# Side-chain changes in a minibinder against a DUF190 protein

The starting design, an 82-residue minibinder, sat with its last strand paired to a strand of its target, a DUF190 domain-containing protein from Actinomycetes. All structures and shifts in binding described here were computed, and none was checked by experiment.

Target sequence: MKLSGPARRLSIFIGESDQHHHEPLYHEIVRRARNAGLAGASVFRGIEGYGASSHIHTTRILSLSEDLPLVVIIVDTEAKIEAFLPQLDELIGEGLVIIDDVEVIKYVGRKPEPGSEPGPEGDDAAAHRRHRWGRS

Starting design: GKFDVDVYPLDDNTVLVVITDENGKTYTFELPFKDPSNIEYESYEADDEDGEYLLVIILDGDYVIEIFANKNGEVLILRSKR

This is the structural model for those sequences.
């Protein structure tokens, strides 16, 4: 699926040692997002120094927990994000969940099997000179 | 860190983001940008057993551009209001 243009971002702040049925909570959130067909789900460890507009909330979470906070970021259409919220409500008893509107400029999904890999969509013939992020 | 990030004005409405890894390999993105004459940016890295993660935050007036990359080769570039 190609995600571009108006979208909704779901930002989930939880503790690194939070659990769901003996597994890390962030793993379960990402698994459910993937099973729901959500386009982008990434986990970042909380560090002070995110840009000025978004990091004030992270500092407050750190002061309430001895664990380093994790931020799970999920981006998709408004409809898909809203459909996912009931599962998230079930998983997140306490924590910070932020929803905001974003514009997706570019999305390059998970790399398929070798030999069947598509290039980034929407690029011109010069796409052959680009390197995909994450290649070894 | 392990990555060098440079952001250049390309034309009146576009910037060029150049990311260079520790091996000297480069990755480039041409991005829409409202005011290329005033570019402020920072980058943040994380590294764990599953690979390397990069977050680049670029300020464009009232907007923020965020570049997320993860261990699975996924890249997500977002624009939002500050």
């Amino acid at each position: 699926m190609k995600l571009s243009g108006p979208a909704r971002r779901l930002s989930i702040f939880i503790g690194e040692s939070d659990q769901h049925h003996h597994e890390p909570l962030y793993h379960e959130i990402v698994r459910r997002a993937r099973n729901a067909g959500l386009a982008g789900a990434s986990v970042f460890r909380g560090i002070e120094g995110y840009g000025a507009s978004s990091h004030i909330h992270t500092t407050r979470i750190l002061s309430l927990s001895e664990d380093l906070p994790l931020v799970v970021i999920i981006v998709d259409t408004e409809a898909k994000i809203e459909a996912f919220l009931p599962q998230l409500d079930e998983l997140i008893g306490e924590g910070l969940v932020i929803i905001d509107d974003v514009e997706v400029i570019k999305y390059v999904g998970r790399k398929p099997e070798p030999g069947s890999e598509p290039g980034p969509e929407g690029d011109d013939a010069a796409a052959h000179r680009r390197h995909r992020w994450g290649r070894s | 860190g392990k990555f060098d990030v440079d952001v250049y004005p390309l034309d009146d409405n576009t910037v060029l983001v150049v990311i260079t890894d520790e091996n000297g390999k480069t990755y480039t993105f041409e991005l829409p940008f409202k005011d290329p004459s005033n570019i402020e940016y920072e980058s943040y890295e994380a590294d764990d057993e599953d690979g390397e993660y990069l977050l680049v935050i670029i300020l464009d007036g009232d907007y923020v551009i965020e570049i997320f990359a993860n261990k699975n080769g996924e890249v997500l570039i977002l624009r939002s209001k500050r």

Binder V75, I77 and R79, on strand 7, made backbone hydrogen bonds along the target segment from E103 to V108. Binder F68, L76 and L78 covered hydrophobic target residues, including F44, I73 and V75, while binder E66 formed a salt bridge with target R9. Several other side chains gathered around target W133.

## Trial 1: N70->L/E74->W

Binding after N70->L/E74->W was predicted to be about the same, and the starting design was retained. On binder strand 6, leucine rested against target W133, which N70 had only grazed. On strand 7, tryptophan met target Y107 but gave up the glutamate's salt bridge to target R110. The pose shifted and binder I65 left target I105, so gains and losses may have cancelled.

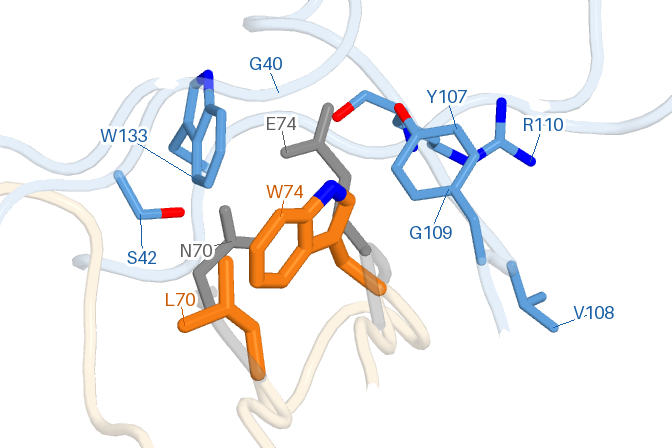
E74->W/N70->L, with old side chains in gray, new ones in orange, and target residues including Y107, R110 and W133 in blue. Here and below, any dashes link polar atoms that lie close in one sampled model; only those that persist from model to model count as bonds in the text.

## Trial 2: E42->P/E74->W/L76->M

Predicted binding to the target after E42->P/E74->W/L76->M was greatly reduced, and the changes were dropped. Binder L76 had lain against target V75 and Y107, whereas binder E42 had no lasting contact. The variant could not be placed reliably. Proline, which lacks a backbone NH, may have disturbed strand 4, or flexible methionine may have fitted less well than leucine.

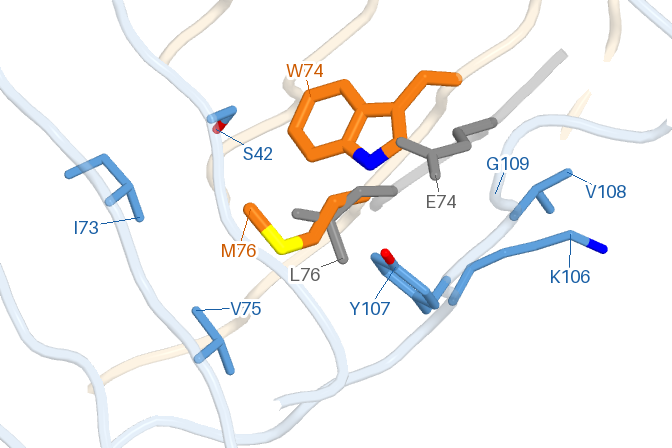
E74->W/L76->M near target I73, V75 and Y107.

## Trial 3: Y44->I/A46->S/D48->Y

With Y44->I/A46->S/D48->Y in place, the binder was predicted to bind better, and it became the best design so far. The old residues had made little or no contact. On binder strand 4, I44 now met target I47, while S46 touched target F44 and hydrogen-bonded to the backbone of target V43. In the adjoining loop, Y48 hydrogen-bonded to target E16 and R45 and lay against target Y26, V43 and L70.

As the pose moved, binder E66 also gained a hydrogen bond to target Y50. The broader interface probably explained the gain, though no single change could be credited.

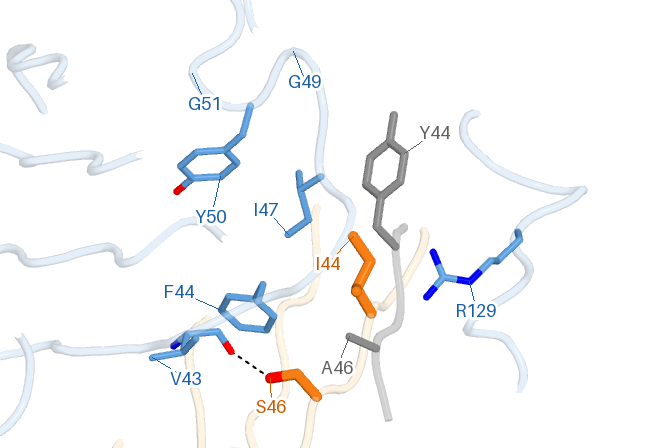
Y44->I/A46->S beside target V43, F44 and I47.

## Trial 4: Y27->N/L59->R

The Y27->N/L59->R variant's affinity was estimated to be close to that of the best design so far, and it was set aside. Binder Y27, on strand 3, had already lost its initial contacts around target W133, and binder L59, on strand 5, had no steady partner. Neither polar replacement engaged the target, which may explain why they mattered little.

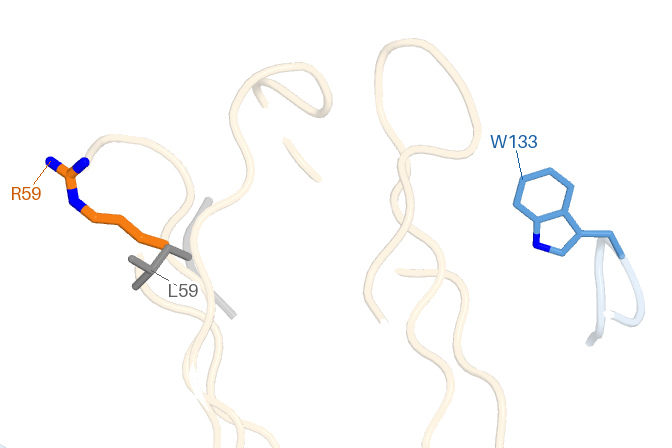
L59->R shown with target W133.

## Trial 5: E49->F/L78->I

In this binder, E49->F/L78->I boosted predicted binding, and both changes were carried forward. Binder loop residue E49 had touched target Y26, H27 and V30, with a hydrogen bond to the histidine, yet phenylalanine only brushed target Y26. On strand 7, I78 kept the leucine's target partners, V75, V102 and V104.

These contacts did not explain the improvement. Isoleucine's branching near the backbone suits a strand and might have helped, but the pose also moved, and the two changes came together.

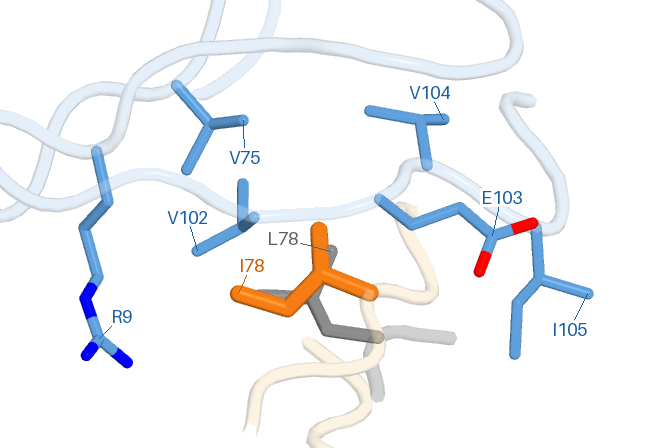
L78->I among target V75, V102 and V104.

## Trial 6: L54->R/E66->L/L76->Y

Once the binder acquired L54->R/E66->L/L76->Y, the complex was expected to be far less stable, so the variant was discarded. No dependable pose emerged. On binder strand 6, leucine could reproduce neither the salt bridge from E66 to target R9 nor its hydrogen bond to target Y50. Arginine put a charge where binder L54 had skimmed target F44, and tyrosine added bulk where binder L76 had fitted among target V75, V104 and Y107. Any of these could have contributed.

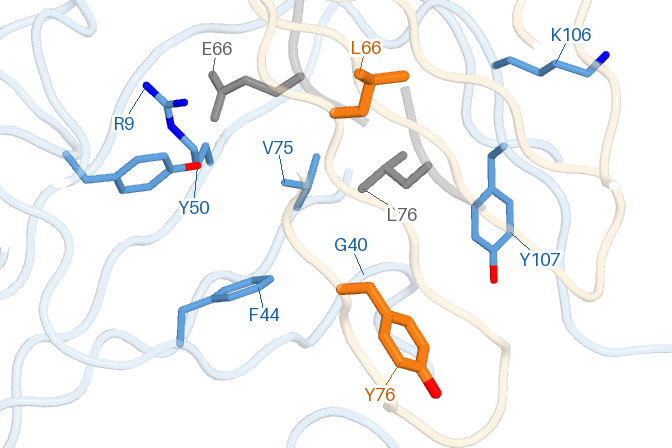
L76->Y/E66->L laid onto the earlier design's pose, with target R9, Y50, V75 and Y107.

## Trial 7: K25->R/I77->N

Binding after K25->R/I77->N was computed to be much weaker, and neither change was kept. Binder K25, on strand 3, no longer held the target, but binder I77 had both backbone hydrogen bonds and side-chain packing with target I105 and K106. The variant's position was uncertain. Asparagine is polar and less suited to strands than isoleucine, making it a likelier cause than the conservative arginine.

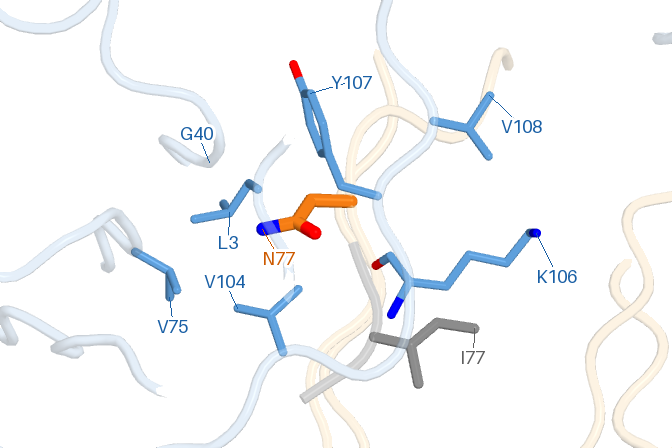
I77->N overlaid on the earlier design's pose, near target V104, K106 and Y107.

## Trial 8: Y48->F/E74->D

Modelled binding to the target after Y48->F/E74->D was essentially unchanged, and the best design so far stood. In that design, binder Y48 rested only on target E16. Phenylalanine instead reached target Y26, V43, F44, R45 and L70, while the shorter binder D74 kept target G109 but lost target R110. The tyrosine hydroxyl seemed dispensable here, and the ring's wider contacts brought the pair no net benefit.

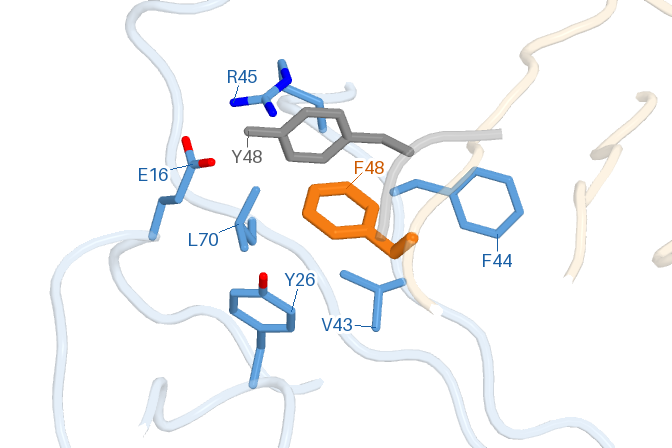
Y48->F with target E16, Y26, V43 and R45.

## Trial 9: I44->H/I77->W

With I44->H/I77->W in place, the binder was predicted to bind far worse, and both isoleucines stayed. Binder I44 had covered target I47, and binder I77 had lain along target I105 and K106. Without a trustworthy model of the new complex, the cause remained open. Histidine may have been too polar for its hydrophobic neighbor, or tryptophan too large for the paired strands.

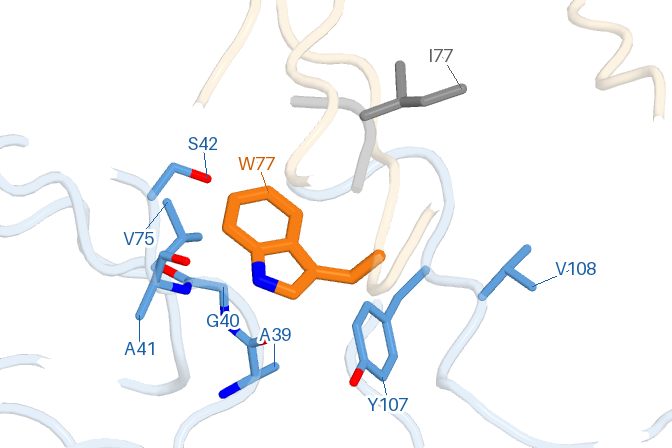
I77->W placed on the earlier design's pose, with target V75, Y107 and V108.

## Trial 10: I39->V/F49->E/L59->K

The I39->V/F49->E/L59->K variant's estimated affinity was near that of the best design so far, which was retained. Binder positions 39, in a loop, and 59, on strand 5, made no persistent contact before or after. The restored E49 grazed target Y26 just as phenylalanine had. This hinted that I78 mattered more in trial 5, although the accompanying changes prevented a clean comparison.

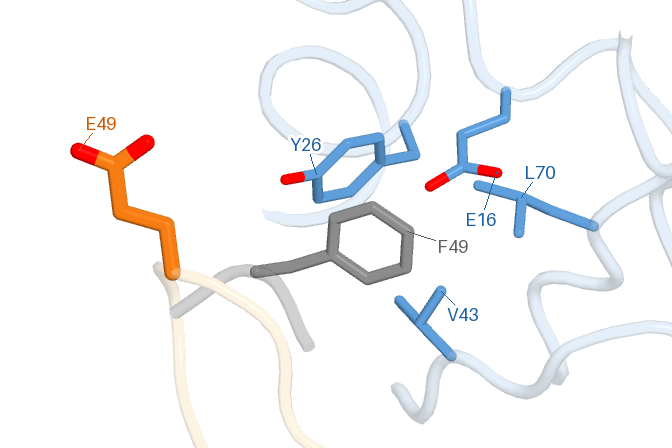
F49->E near target E16, Y26 and V43.

## Trial 11: E42->D/E74->R

In this binder, E42->D/E74->R did not appreciably alter predicted binding and was not adopted. Binder position 42 still had no stable partner. Arginine at binder position 74 traded target G109 and R110 for target G40 and Y107, adding a hydrogen bond to target S42. Even a charge reversal was tolerated there, perhaps because the side chain had alternative partners within reach.

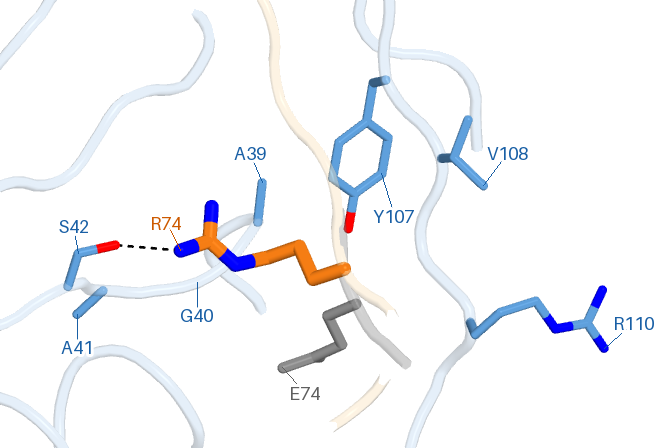
E74->R with target G40, S42, Y107 and R110.

## Trial 12: Y8->W/S46->I

After the binder acquired Y8->W/S46->I, the complex was expected to be less stable, and the changes were rejected. Binder position 8, on strand 1, had no regular contact with either side chain. Binder I46 still touched target F44 but lost the serine's hydrogen bond to the backbone of target V43. That loss plausibly outweighed new contacts elsewhere, such as binder V75 against target W133.

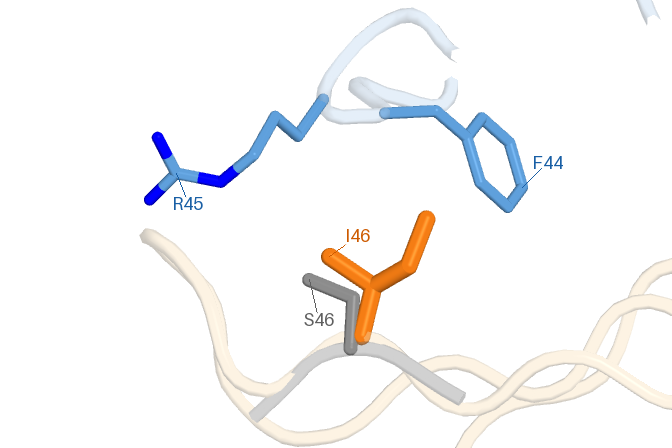
S46->I beside target F44 and R45, with the old binder laid onto the new pose.

## Trial 13: V7->W/F49->Y/L59->M

Binding after V7->W/F49->Y/L59->M was predicted to be weaker, so the best design so far remained. Binder Y49 reached target H27 and V30, and the shifted pose gave binder E74 a salt bridge to target R34. Binder positions 7 and 59 stayed out of steady contact. The contacts did not account for the decline, although a bulky tryptophan on strand 1 could have strained the binder's own fold.

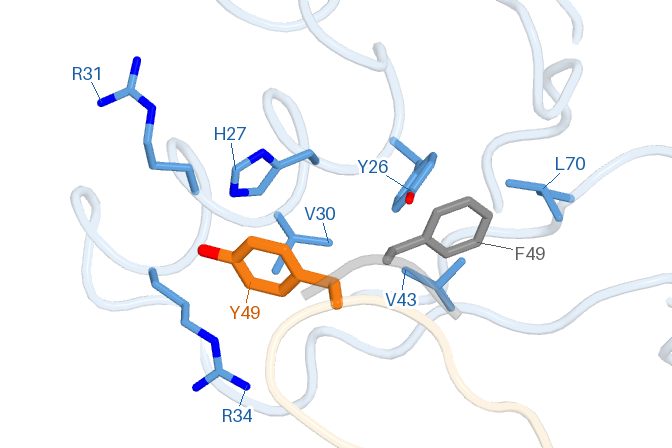
F49->Y near target Y26, H27, V30 and R34.

## Trial 14: E42->Y/S46->P/Y53->F

Computed binding to the target after E42->Y/S46->P/Y53->F was reduced, and the set was dropped. Binder Y42 found no partner. Binder P46 stayed against target F44 but lost the hydrogen bond to target V43. On strand 5, Y53 had spanned target S42, V43 and F44, whereas phenylalanine touched only the serine. As in trial 12, the result suggested a role for the hydroxyl of binder S46 without isolating it.

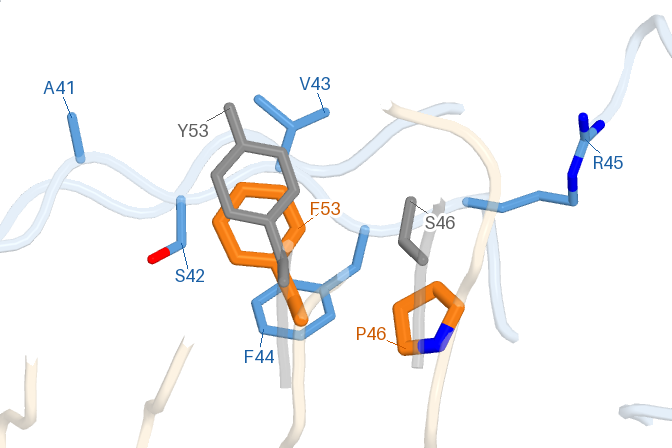
Y53->F/S46->P along target S42, V43 and F44.

## Trial 15: N38->T/D50->N/L76->H

With N38->T/D50->N/L76->H in place, the binder was expected to bind worse, and it was not carried forward. Binder loop positions 38 and 50 made no sustained contact in either form. On strand 7, H76 kept target Y107 and reached target A39, but left target V75 and V104. A polar ring probably served this valine patch less well than leucine.

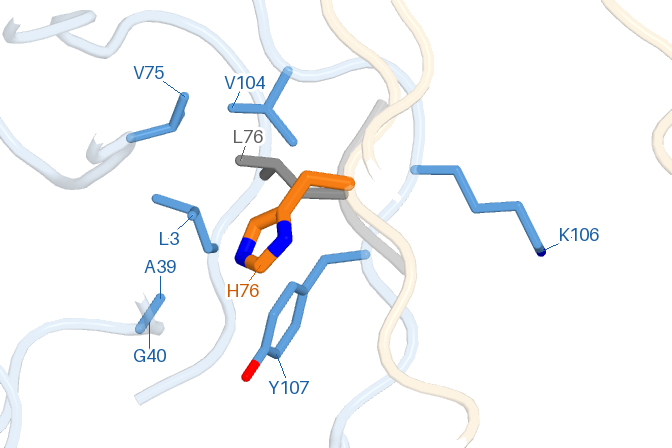
L76->H with target A39, V75, V104 and Y107.

## Trial 16: D6->Y/F68->R

The D6->Y/F68->R variant's affinity was estimated to be lower than that of the best design so far, and it was discarded. Binder position 6, on strand 1, did not engage the target. On strand 6, F68 had covered target F44 and I73. Arginine kept only the latter and brought its positive charge close to target R9, suggesting repulsion as well as poorer packing. The altered pose also separated binder I44 from target I47 and binder Y53 from target S42.

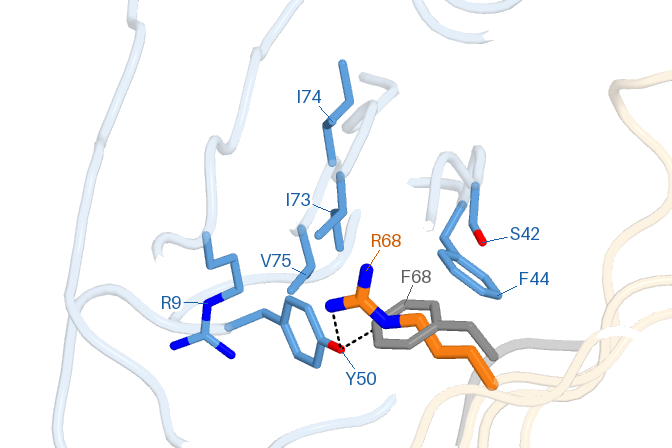
F68->R among target R9, F44 and I73.

## The resulting design and what the target favors

The best design overall came from trial 5 and carried Y44->I/A46->S/D48->Y/E49->F/L78->I. Its predicted binding was far better than that of the starting design, and its interface was modelled with confidence.

Final design: GKFDVDVYPLDDNTVLVVITDENGKTYTFELPFKDPSNIEYESIESDYFDGEYLLVIILDGDYVIEIFANKNGEVLIIRSKR

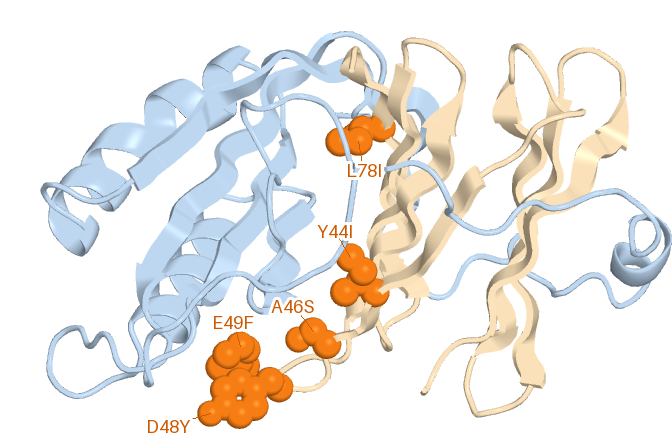
The whole final complex, with the target in pale blue, the binder in pale orange, and side chains that differ from the start as orange spheres.

The predictions favored a binder that paired strand 7 with target E103 to V108 and carried branched hydrophobic side chains at binder positions 76, 77 and 78. Alongside these, they favored aromatic F68 over target F44 and I73, and acidic E66 facing target R9 and Y50. Hydrophobic I44, small hydrogen-bonding S46 and an aromatic residue at binder position 48 extended the interface as a group, with binder Y53 covering target S42 to F44. Binder position 74 accepted varied chemistry.

Although the changes were always tested in combination, the predictions argued against polar or bulky replacements at binder positions 76 and 77, proline in strand 4, loss of the S46 hydroxyl or E66 charge, and a positive side chain beside target R9.